Mutating a nanobody against a putative transcriptional regulator from Corynebacterium

The surface this nanobody covers is a patchwork of helix, loop and strand, where aromatic and aliphatic side chains lie among acidic and basic ones. It belongs to a putative transcriptional regulator from Corynebacterium. Every structure here is computed, and every verdict on binding comes from a prediction about the interface, not from a measurement.

Target sequence: MRNGDQQTTTRTTPTKRPSKPALLSDPQKLIETANLFKALDSSIRLHIIELLAQRDHFVYELVETLGSSQPLISQHLRVLRKASIVDCQRNGRLITYSLCCRDILKVINLAAVTCKKAKPN

Starting nanobody: QVQLVETGGGSVQAGDSLTLSCAASERNLNIIAIGWYRQVPGKEREPVAALAVKSGITNYADSVEGRFTISRDNAKNTMYLRMSSLKPEDTAVYYCAALVRLSGLLVKTYWGQGTQVTVSS

Residues are numbered sequentially along each chain, not by an antibody scheme. On the target, helices supply His47, Tyr60, Glu61, Glu64, Thr65 and Leu66, loops supply Arg55, Phe58, Gly92 and Arg93, and strands supply Asn91 and Leu94. Each design mutates the incumbent, meaning the best binder so far, and is compared with it. The first incumbent is the starting nanobody, which the modelling cannot place on the target with confidence.

Design 1. Here's what I57E, in CDR2, does to this binder: it raises predicted affinity. The model now settles on a pose, yet the new Glu57 makes no consistent contact with the target, so the contacts do not explain the gain. Replacing a greasy side chain with a charged one may favor one orientation indirectly, but that is conjecture. I57E is carried forward in the new incumbent.

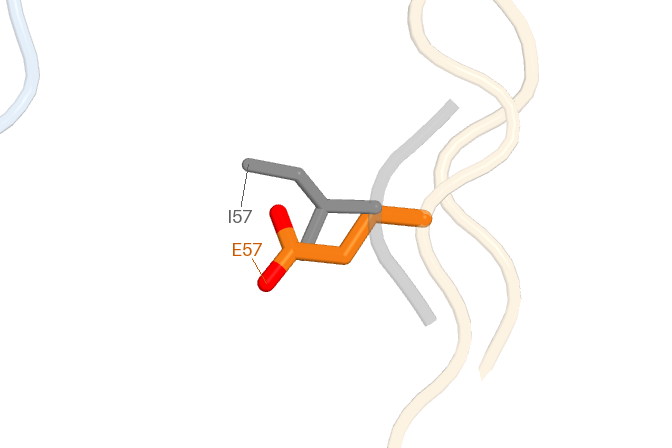
The I57E site, with no target residue near enough to draw; in the close-ups the old side chain is gray, the new one orange and target residues blue. Here and below, any dashes link polar atoms that lie close in one sampled model; the text follows the consensus of the predictions, so the two can differ.

Design 2. Carrying L99G, in CDR3, the binder is predicted to be greatly impaired in binding relative to the incumbent. Leu99 rests against the target's Glu61, and with glycine in its place no reliable pose emerges. A glutamate has a short hydrocarbon stem that a leucine can lean on. Glycine gives up that packing and makes the backbone more flexible, and either change could unsettle the loop. Leu99 stays.

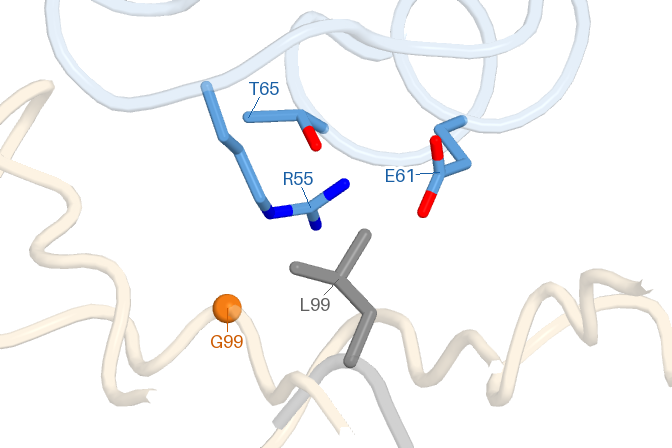
L99G, shown with the target's Arg55, Glu61 and Thr65.

Design 3. Against the incumbent, R101S in CDR3 likely loses on binding by a wide margin. Arg101 hydrogen-bonds to the backbone of the target's Glu64 and Thr65 and also lies against Thr65. The serine variant has no dependable placement. Arginine combines a long reach with a head rich in hydrogen-bond donors, well suited to backbone carbonyls, and serine is probably too short to stand in for it. Arg101 is kept.

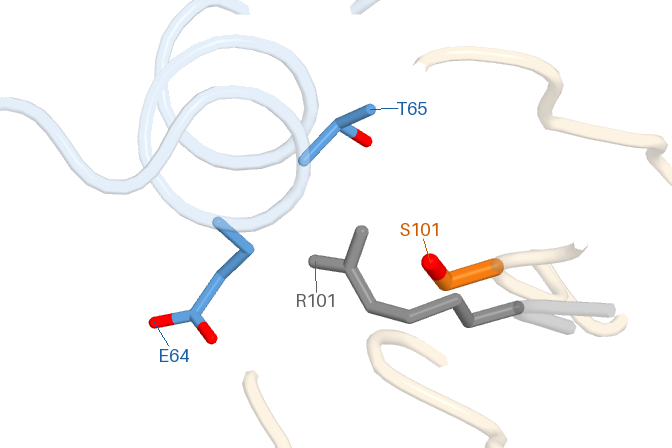
R101S laid onto the earlier design's pose, beside the target's Glu64 and Thr65.

Design 4. Provided T109S is present in CDR3, the binder's predicted hold on the target stays about the same. Thr109 both hydrogen-bonds to the target's Arg55 and packs against it, while serine, which has the hydroxyl but not the methyl, keeps only the bond. Elsewhere, the binder's Leu99 picks up packing on Arg55, Ala33 meets the target's Glu61, and the backbone of Lys54 bonds to the target's Glu64, while Arg101 loses its bond to that residue's backbone. The methyl appears dispensable, or these shifts make up for it. With no clear gain, the incumbent keeps Thr109.

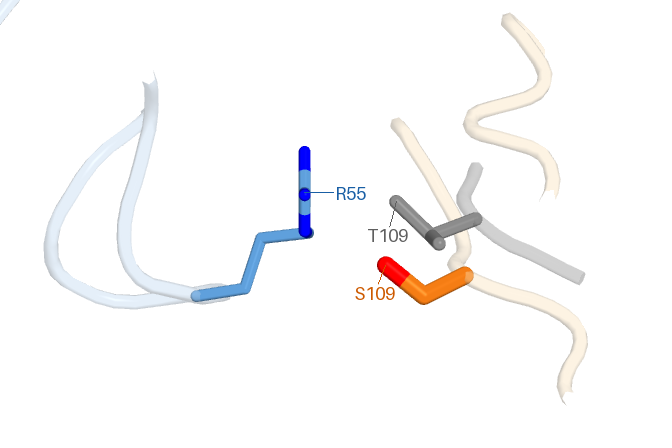
T109S, shown with the target's Arg55.

Design 5. Here's what L99Y does to this binder: it sharply lowers predicted affinity. Leucine's packing on the target's Glu61 gives way to a model with no trustworthy pose. Tyrosine offers plenty of surface, but its rigid, flat ring may not fit where a branched aliphatic chain does. Taken with the glycine result, this suggests that position 99 needs a particular size and shape. The incumbent is unchanged.

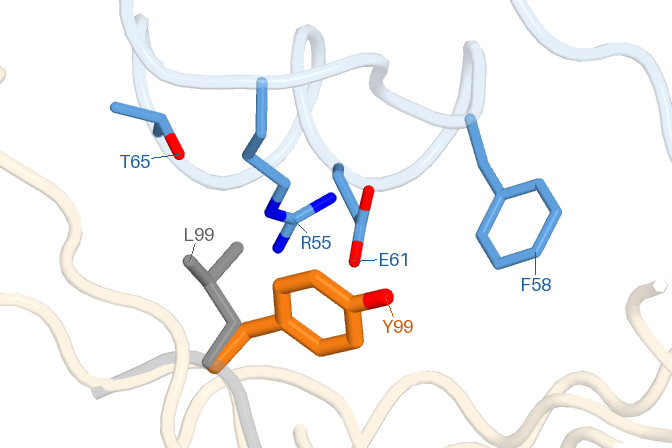
L99Y laid onto the earlier design's pose, among the target's Arg55, Phe58, Glu61 and Thr65.

Design 6. Carrying A52F, in CDR2, the binder is expected to bind far less well than the incumbent. Ala52 touches the target's Tyr60 with a side chain that is just a methyl group, and the phenylalanine variant cannot be positioned with confidence. Pairing one aromatic ring with another can look attractive, but an alanine in contact often means that the two backbones are already close. There is probably no room for a ring. Ala52 remains.

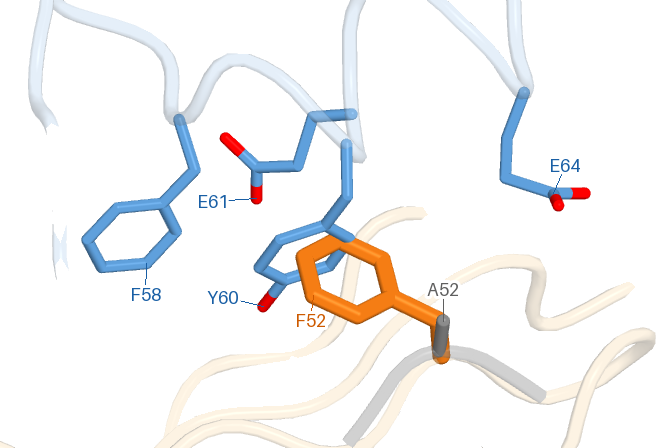
A52F laid onto the earlier design's pose, near the target's Phe58, Tyr60, Glu61 and Glu64.

Design 7. Against the incumbent, N59F in CDR2 likely wins on binding. Asn59 packs only on the target's Arg93, whereas Phe59 extends across Tyr60, Arg93 and Leu94. An aromatic ring, an arginine stem and a leucine together make a plausible seat for a broad nonpolar side chain. The binder's Glu57 now also forms a salt bridge with Arg93. Farther away, its Ile32 moves from the target's Thr65 to Glu64, and its Ala50 loses touch with the target's Phe58. The wider packing and the new charge pair probably both contribute. The incumbent becomes I57E/N59F.

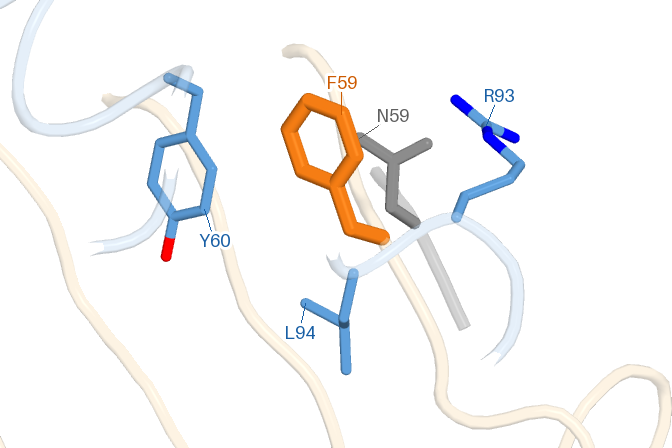
N59F, shown with the target's Tyr60, Arg93 and Leu94.

Design 8. Provided R101N is present, the binder's hold on the target is predicted to loosen. Asn101 only grazes the target's Thr65, and arginine's hydrogen bonds to the backbone of Glu64 and Thr65 are gone. The binder's Ile32 regains contact with Thr65, and the backbones of its Lys54 and Ser55 bond to Glu64, but these additions do not seem to cover the loss. Asparagine, like serine, can donate hydrogen bonds, so the shortcoming they share is probably reach, positive charge or both. Arg101 stays.

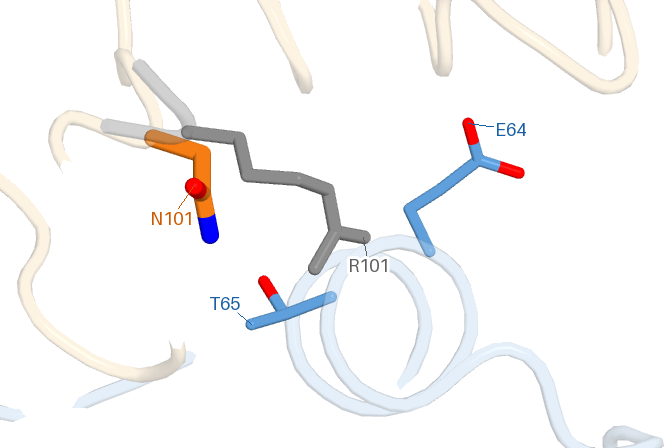
R101N, shown with the target's Glu64 and Thr65.

Design 9. Here's what A33S, in CDR1, does to this binder: it raises predicted affinity greatly. Ala33 simply packs on the target's Tyr60. Ser33 keeps that contact, extends it to Glu61, and hydrogen-bonds to both. In addition, the binder's Ala50 returns to the target's Phe58, and its Lys54 packs on the target's Glu64. A hydroxyl adds little bulk and can both donate and accept hydrogen bonds, so it likely satisfies nearby polar groups without forcing the surfaces apart. The incumbent is now A33S/I57E/N59F.

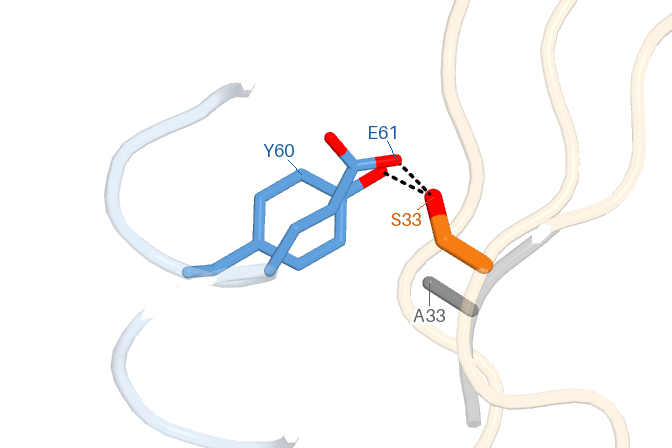
A33S, shown with the target's Tyr60 and Glu61.

Design 10. Carrying A52E, the binder is severely impaired in predicted binding next to the incumbent. Alanine's contact with the target's Tyr60 is replaced by a model that finds no convincing pose. Glutamate brings negative charge toward an acidic helix, which may hurt. Since neutral phenylalanine also fares very badly here, however, lack of space is the simpler explanation for both. Ala52 is retained.

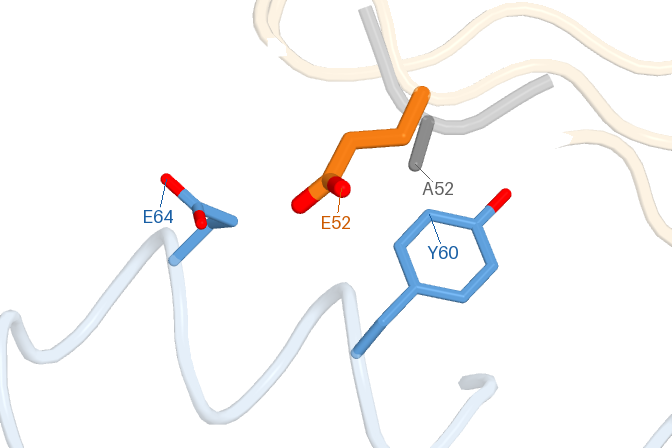
A52E laid onto the earlier design's pose, beside the target's Tyr60 and Glu64.

Design 11. Against the incumbent, F59H likely loses on binding. His59 still packs on the target's Tyr60 and Leu94, but no longer on Arg93. That arginine also loses its salt bridge with the binder's Glu57 and its hydrogen bond to the backbone of the binder's Thr58, while framework residue Asp62 gains packing on the target's Gly92. A smaller, more polar ring seems less able to hold Arg93 where its other partners can reach it. Phe59 stays.

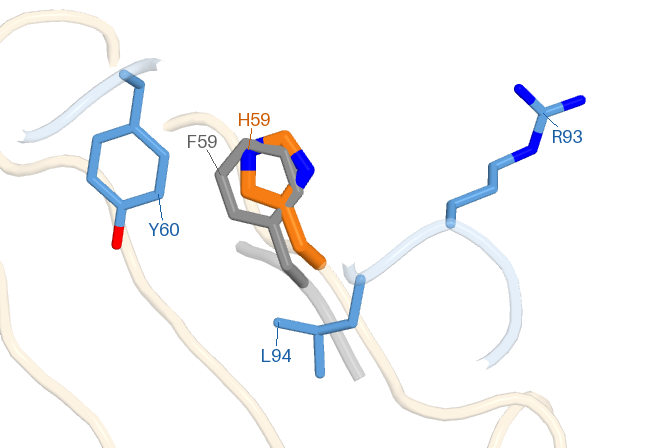
F59H, shown with the target's Tyr60, Arg93 and Leu94.

Design 12. Provided T58G is present in CDR2, the binder's hold on the target is expected to remain much as it is. Thr58 hydrogen-bonds to the target's Arg93 through its backbone, while Gly58 makes only glancing contact. The tie suggests that neither the threonine side chain nor this particular bond matters much by itself. A contact seen in a model is not necessarily one that the interface depends on. The incumbent keeps Thr58.

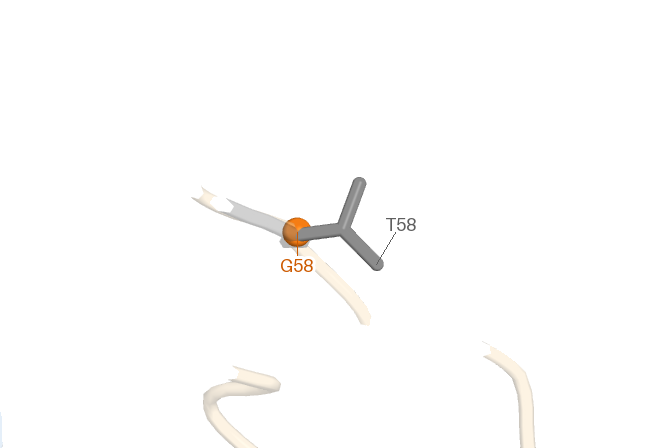
The T58G site, with no target residue close enough to be drawn.

Design 13. Here's what L99R does to this binder: it lowers predicted affinity steeply. Arg99 preserves leucine's packing on the target's Glu61 and adds a salt bridge to it, but also presses against the target's Arg55, bringing like charges together. The binder's Ser33 loses its hydrogen bonds to Tyr60 and Glu61, and its Ile32 comes off the target's Glu64, although the backbone of its Val53 gains a bond there. The salt bridge apparently cannot pay for the repulsion and the disruption. With glycine and tyrosine also doing poorly, a medium-sized, uncharged aliphatic chain looks like the best fit, and Leu99 remains.

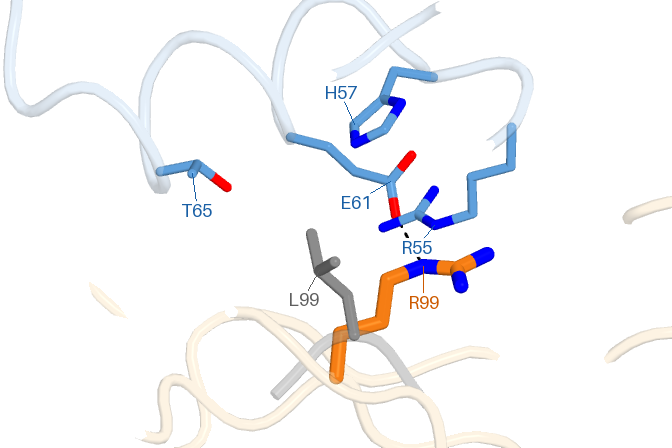
L99R, shown with the target's Arg55, His57, Glu61 and Thr65.

Design 14. Carrying F59E, the binder is predicted to bind much more weakly than the incumbent. Of phenylalanine's partners on the target, Tyr60, Arg93 and Leu94, glutamate keeps only Leu94, and it forms no salt bridge with the nearby arginine. The binder's Glu57 and Thr58 lose their links to Arg93, and its Ser33 loses the hydrogen bond to Tyr60. Its Asp62 again packs on the target's Gly92. An unpaired charge in a largely nonpolar seat probably accounts for much of the drop. Phe59 is kept.

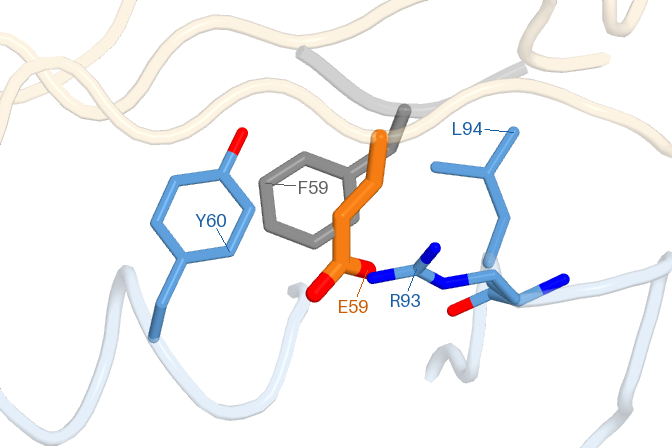
F59E, shown with the target's Tyr60, Arg93 and Leu94.

Design 15. Against the incumbent, F59D likely loses on binding. Asp59 packs on the target's Arg93 and Leu94 and forms a salt bridge with Arg93, but gives up phenylalanine's contact with Tyr60. The binder's Glu57 loses its own bridge to Arg93, so one charge pair merely replaces another. Its Thr109 also stops packing on the target's Arg55, while Asp62 gains contact with the target's Gly92. Having a partner for its charge may be why aspartate costs less than glutamate, but only phenylalanine, among the residues tried, spans Tyr60, Arg93 and Leu94 together. The incumbent stands.

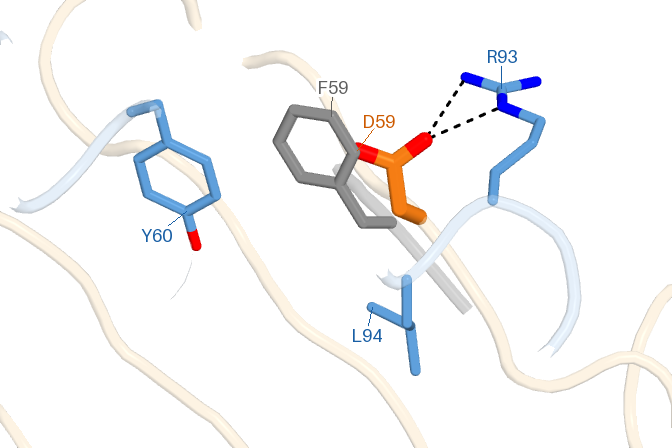
F59D, shown with the target's Tyr60, Arg93 and Leu94.

The best design overall is A33S/I57E/N59F. Its modelled interface is confident, and it is predicted to bind far better than the starting nanobody.

Final sequence: QVQLVETGGGSVQAGDSLTLSCAASERNLNIISIGWYRQVPGKEREPVAALAVKSGETFYADSVEGRFTISRDNAKNTMYLRMSSLKPEDTAVYYCAALVRLSGLLVKTYWGQGTQVTVSS

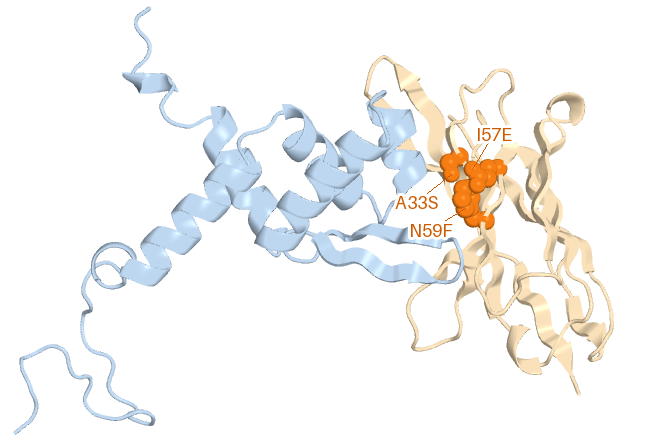
The whole final complex, with the target in pale blue, the binder in pale orange and the side chains that differ from the start as orange spheres.

What this target wants, as far as the predictions go, is a close fit around its Tyr60 and Glu61. They favor a small hydroxyl side chain at binder position 33 to bond to both, alanine at 52 against Tyr60, and leucine at 99 against Glu61. On either side, they favor phenylalanine at 59 across the target's Tyr60, Arg93 and Leu94, glutamate at 57 to pair with Arg93, and arginine at 101 to reach the backbone of the target's Glu64 and Thr65.

Binder positions 58 and 109 appear more forgiving, accepting glycine and serine respectively. Other modelled contacts go untested, including the binder's Tyr37, Pro47 and Ala50 on the target's Phe58, and its Leu105 on the target's His47 and Leu66. The predictions argue against enlarging position 52, shortening 101, putting glycine, tyrosine or arginine at 99, or making 59 polar or acidic. A new salt bridge is a poor bargain on this surface when it displaces the packing and hydrogen bonds around it.